# Nanobody design against an HTH APSES-type domain-containing protein from Agaricomycetes

Target sequence: MSAQPSEQSTSGPRFRPYASPNHHVTKGRYITSNDPRGYIPVYEYPLNGQWIMLDMDDGYVLWTGIWKALGNNKADIVKIVDSQPDLAPRLRRVRGGYLKIQGTWMPYEIALRLARRVAWPIRHDLVPLFG

Starting nanobody, numbered sequentially along the chain: QVQLVESGGGLVQPGGSLRLSCAASGFNIRFYALSWVRQAPGEGFEWVSSINVIDTTYDGDSAKGRFTTSRDDAKNTLYLQMSNLQPEDTGVYYCATGKGFRDPSAFDSWGQGTQVTVSS

A model of the two together, with the target as the first chain:
Amino acid sequence: MSAQPSEQSTSGPRFRPYASPNHHVTKGRYITSNDPRGYIPVYEYPLNGQWIMLDMDDGYVLWTGIWKALGNNKADIVKIVDSQPDLAPRLRRVRGGYLKIQGTWMPYEIALRLARRVAWPIRHDLVPLFG
Amino acid sequence: QVQLVESGGGLVQPGGSLRLSCAASGFNIRFYALSWVRQAPGEGFEWVSSINVIDTTYDGDSAKGRFTTSRDDAKNTLYLQMSNLQPEDTGVYYCATGKGFRDPSAFDSWGQGTQVTVSS
């Protein structure tokens, strides 16, 4: 039986993974000069040959992992978000460090709303991230 | 082949309402920002509204407080609910998509348009 947060938050999501019987979430810490902290601390799990990652500190989500886990091309992320002038400035692009953390990172709320629209086929595999 | 087909235009009295539809084919609207644009007789294009990929809507000055943009992903259709229409709202209404979403010159796929006429 999975555990879920007992609270609803109007200011933002909880940045801890939901329990899931189907996915083993682990912690990671990845050195990169592309982050002011010098590293990105994450909760992570594999899905479809990709890594699903949630930043422990600020709740940013590695969208590239979700998008590629759907079977999509990384270049399509640019097409989707570059046409959105209110979204592009809020994204974090990681181009250096470990390959698995590279890509487009989004605030939790944006990632959740986008996943509801475009990641429905893998919705059950995103329970650790979004419940 | 991308197609956008507007419908729902017509003649309406000042203060009236209309709901425009834009049926899309050849692509899945859930992955794209979509926009409404209008053109009054003898005028250039005026951006009316846009909806982005996370359902945030943006309204031009002409639309604020009176028009509501929405979409139905299952029907692959964009909507514009117009209320309190006035004669200056008369024109051809188009739906469009492309790079950017507030600048008509940046759109690369357009519908044929639907005529809205507001006349007493």

All structures here are predicted, and effects on binding are computed from them rather than measured.

## CDR1 and CDR3

For the R30→H/F101→S variant, predicted affinity falls relative to the starting design. Originally, R30 in CDR1 rests against the target's R117 and forms a backbone hydrogen bond with it, while F101 in CDR3 packs against the target's P85. The variant cannot be placed reliably, so neither replacement can be singled out.

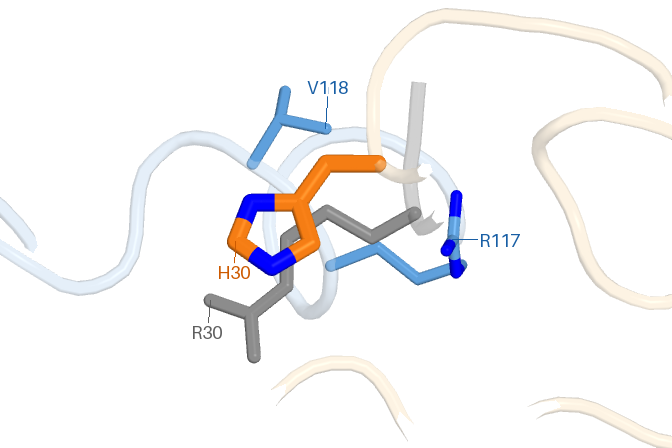
R30→H near target R117 and V118, with the old side chain in gray, the new one in orange and target residues in blue. In every panel, a dashed line is a polar contact in that particular model; the text counts only contacts that most of the models share.

Y32→N in CDR1 has a roughly neutral influence on modelled binding. The tyrosine has no consistent contact to lose, and the smaller asparagine only grazes the target's I80.

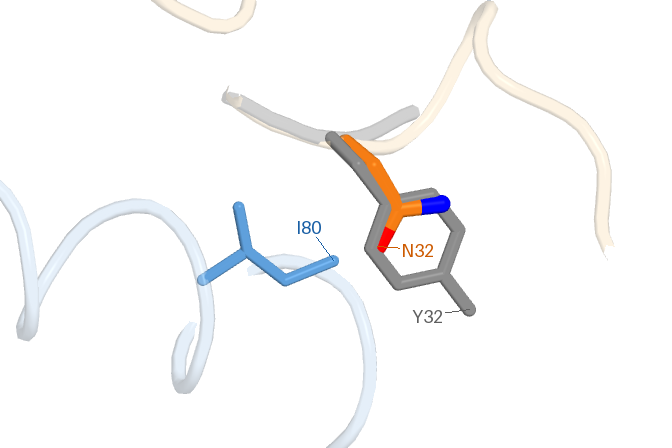
Y32→N beside target I80.

R30→S/G100→R is predicted to weaken binding greatly, and gives no trustworthy complex. G100 in CDR3 has no regular target contact, though an arginine there could crowd the loop. Both variants lacking R30 fare worse, which suggests that it matters, but neither isolates it.

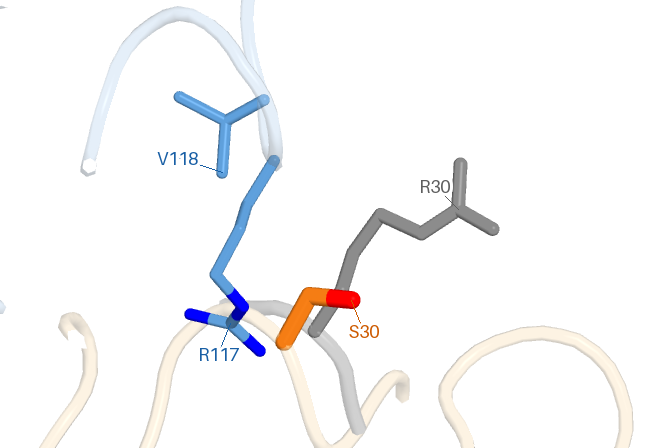
R30→S with target R117 and V118.

F31→Y/Y58→T is about neutral for computed binding. In CDR1, Y31 keeps the phenylalanine's packing against the target's W67 and V118 and adds I80. In CDR2, T58 gives up the tyrosine's packing and hydrogen bond with the target's D86. Gain and loss may cancel, or both may be small. The starting design remains the best design so far.

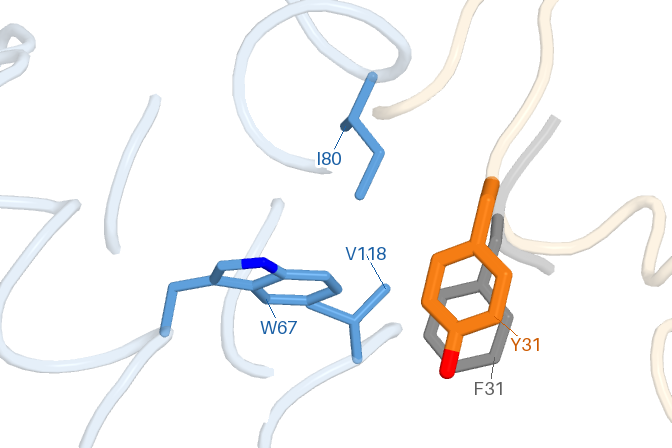
F31→Y among target W67, I80 and V118.

## CDR2 and the target's Q84–L87 loop

Relative to the best design so far, I29→D/V53→H makes the predicted interaction much weaker. I29 in CDR1 only brushes the target's R117, whereas V53 in CDR2 sits against Q84 and L114 and has a backbone hydrogen bond with R117. The new binding mode is uncertain. Histidine may fit poorly in the valine's space, or the aspartate's charge may disturb CDR1.

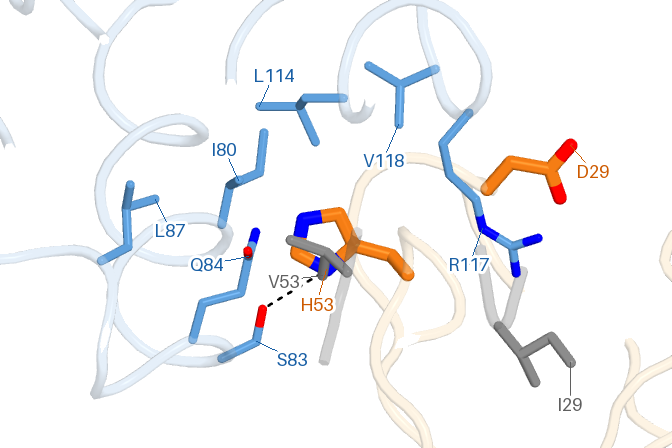
I29→D/V53→H with target I80, S83, Q84, L87, L114, R117 and V118.

The next step is Y58→H/F101→V, and the computed outcome is essentially no change. H58 preserves the hydrogen bond to the target's D86 and V101 still lies against P85, although the binder's N52 loses its own bond to D86. Neither original ring appears essential.

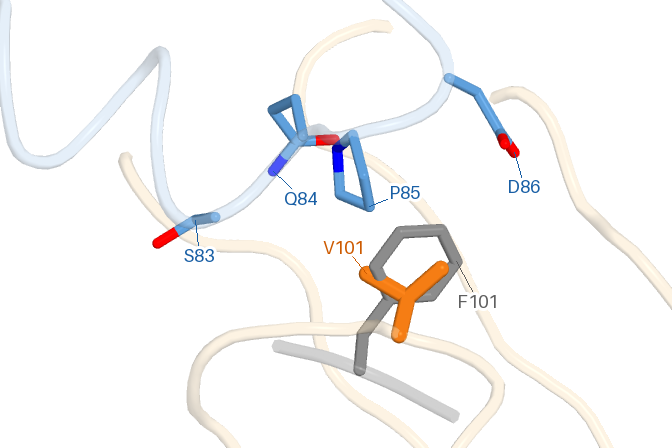
F101→V next to target S83, Q84, P85 and D86.

For the N52→Y variant, predicted affinity drops sharply. The small CDR2 asparagine hydrogen-bonds to the target's D86, and with tyrosine no dependable complex emerges. Since the previous step loses that bond at little apparent cost, the ring's bulk is the likelier problem.

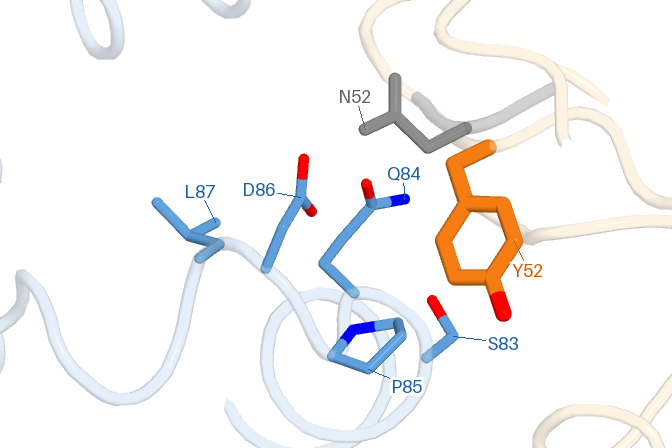
N52→Y alongside target S83, Q84, P85, D86 and L87.

V53→Y/F101→I strongly disfavors modelled binding. The valine's contacts with target Q84, L114 and R117 and the phenylalanine's with P85 give way to an uncertain arrangement. Position 101 has already tolerated valine, so suspicion falls on position 53, where both rings tried accompany large declines. Nothing from these steps is kept.

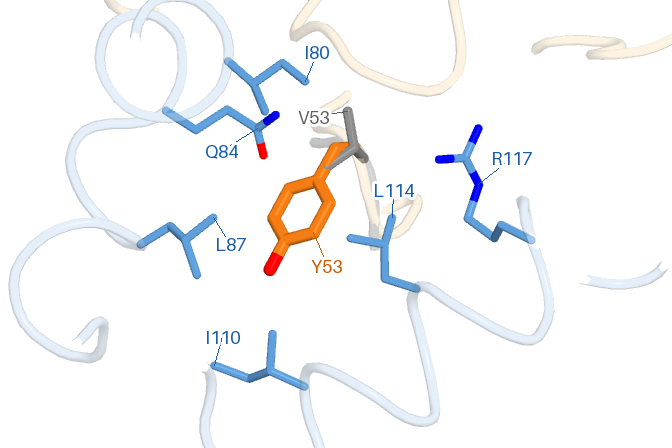
V53→Y amid target I80, Q84, L87, I110, L114 and R117.

## The charged patch at D86, R90 and R113

F31→Y/T56→E is predicted to strengthen binding. Y31 packs against the target's W67 and V118 as phenylalanine does. In CDR2, the threonine's hydrogen bond to target R113 becomes salt bridges from E56 to both R90 and R113, while the binder's Y58 loses its hydrogen bond to D86. A longer, acidic side chain suits these two arginines and plausibly explains the gain, though it is not tested alone. Both replacements are carried forward.

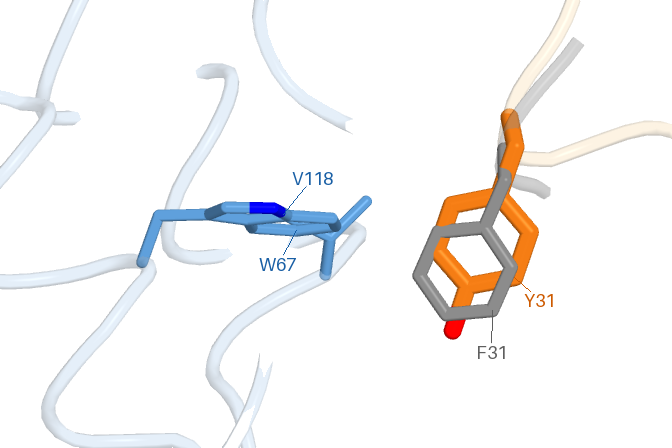
F31→Y against target W67 and V118.

Y58→R is favorable for computed binding. By now the tyrosine only skims the target's D86 and R90, whereas arginine forms a salt bridge with D86. That pairing, unavailable to the threonine and not seen with the histidine tried earlier, seems to outweigh the like charge of nearby R90. R58 joins the best design so far.

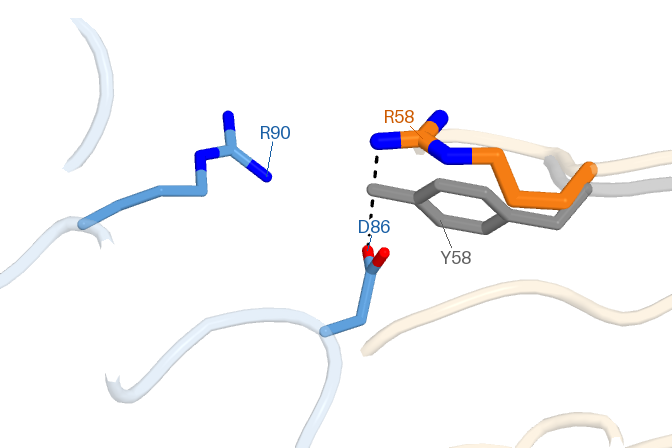
Y58→R with target D86 and R90.

## The helical faces around I80 and R117

Relative to the best design so far, I29→G/Y32→N/F101→S makes the predicted interaction stronger. G29 drops a faint contact with the target's R117, and N32 settles against S83, where tyrosine has no lasting contact. F101, by now lying against target D86, becomes a serine that just reaches P85.

Elsewhere, the binder's F27 gains packing against target D76, K79 and I80. Its R30 stops packing against R117 and V118, and its N52 loses a hydrogen bond to D86. Glycine's flexibility may let CDR1 rearrange, but the credit cannot be divided: Y32→N alone is neutral in the starting design, and F101→S also appears in a variant predicted to be weaker. All three are carried forward.

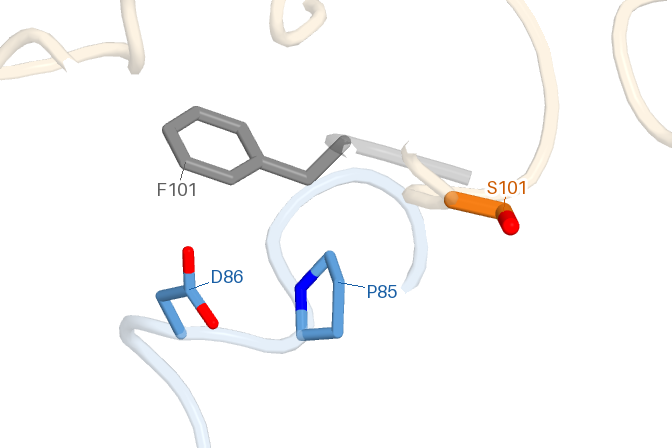
F101→S near target P85 and D86.

The next step is Y31→I/N32→Y, and the modelled outcome is a decline. I31 holds on to the target's W67 and I80 but lacks the tyrosine's V118 contact and backbone hydrogen bond with Q84. Y32 gives up the asparagine's contact with S83, and the binder's F27 leaves its patch on D76, K79 and I80. These CDR1 contacts probably depend on one another.

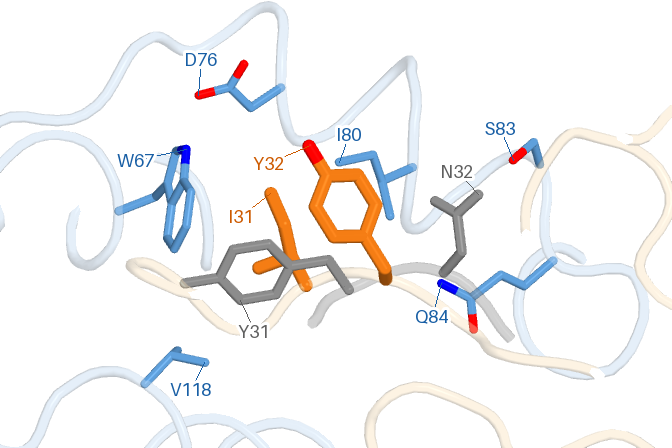
Y31→I/N32→Y with target W67, D76, I80, S83, Q84 and V118.

For the D55→N variant, predicted affinity falls. The CDR2 aspartate, salt-bridged to target R117 at the start, now only lightly touches R113 and R117. Asparagine packs against R117 and the binder's R30 regains V118, but F27 again loses its patch. The negative charge may help near these arginines even without close contact, although the effect on F27 has no evident explanation.

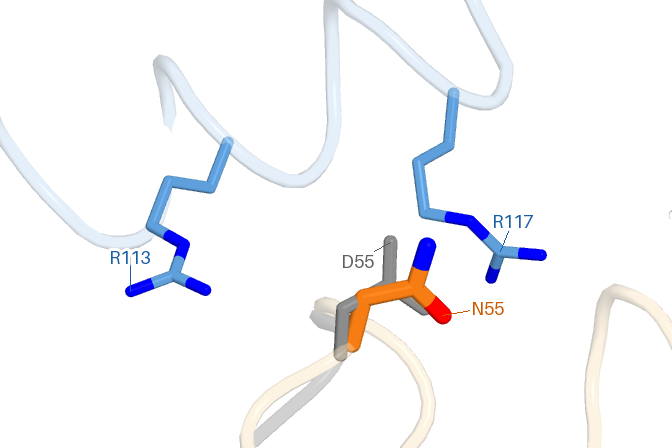
D55→N beside target R113 and R117.

F27→L/I54→F/S101→Q heavily disfavors computed binding. L27 touches the target's N72 in place of D76, K79 and I80. In CDR2, F54 retains the isoleucine's contacts with I110, R113 and L114 and adds L87, while Q101 sits more firmly on P85 than serine does. The binder's A33 gains a backbone hydrogen bond with S83, but V53 loses I80 and E56 loses its salt bridge to R90. The bulkier residues may shift the binder, with the added contacts failing to repay those lost.

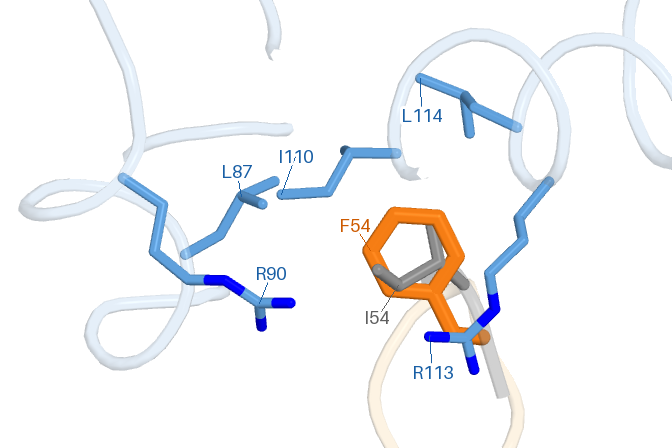
I54→F among target L87, R90, I110, R113 and L114.

F27→L/N32→S is predicted to weaken binding. Leucine makes no stable contact where phenylalanine covers the target's D76, K79 and I80, and serine trades the asparagine's packing on S83 for a glancing touch on Q84. Both L27 variants lose that patch, suggesting that it needs the ring's reach. The best design so far is unchanged.

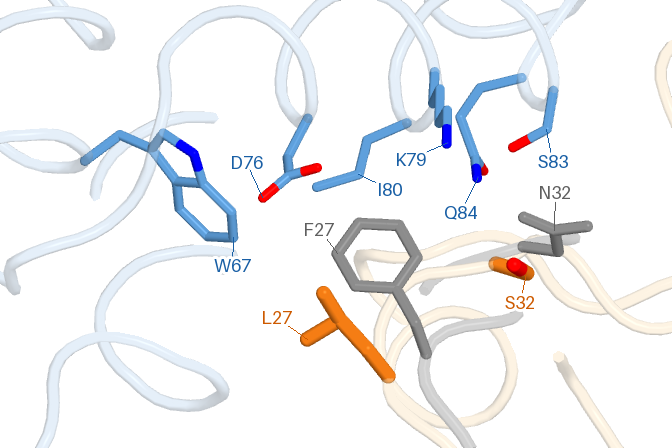
F27→L/N32→S with target W67, D76, K79, I80, S83 and Q84.

## The whole interface

The best design overall carries I29→G/F31→Y/Y32→N/T56→E/Y58→R/F101→S. It is predicted to bind far better than the start, with a confidently modelled interface.

Final sequence: QVQLVESGGGLVQPGGSLRLSCAASGFNGRYNALSWVRQAPGEGFEWVSSINVIDETRDGDSAKGRFTTSRDDAKNTLYLQMSNLQPEDTGVYYCATGKGSRDPSAFDSWGQGTQVTVSS

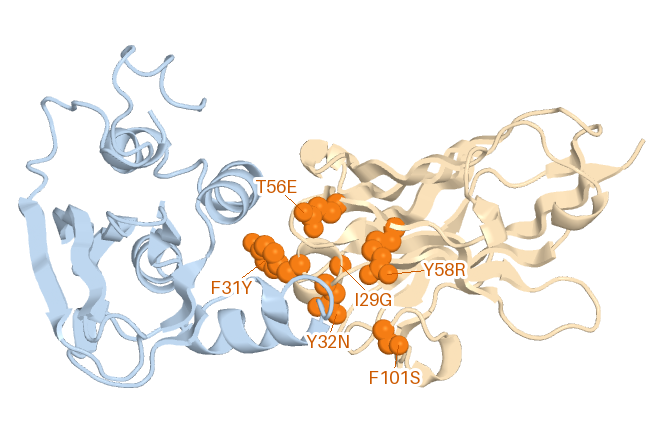
The final complex, with the target in pale blue, the binder in pale orange and side chains that differ from the start as orange spheres.

In CDR1, the predictions favor aromatic residues at 27, against target D76, K79 and I80, and at 31, against W67, I80 and V118. These go with glycine at 29 and asparagine at 32, next to S83. R30 hydrogen-bonds to the target's R117 despite their like charges.

In CDR2, they favor compact, branched hydrophobic residues: V53 against target I80, Q84 and L114, and I54 against I110, R113 and L114, both supported by backbone hydrogen bonds. Complementary charges surround them, with E56 bridging target R90 and R113, R58 pairing with D86, and D55 staying acidic. In the framework, D73 forms a salt bridge with target R117, which R71 also touches. CDR3 appears to contribute little directly.

The predictions argue against tyrosine at 52 and against neutralizing D55. With less certainty, since these replacements come in combination, they also disfavor rings at 53 or 54, replacing R30, and aliphatic residues at 27 or 31.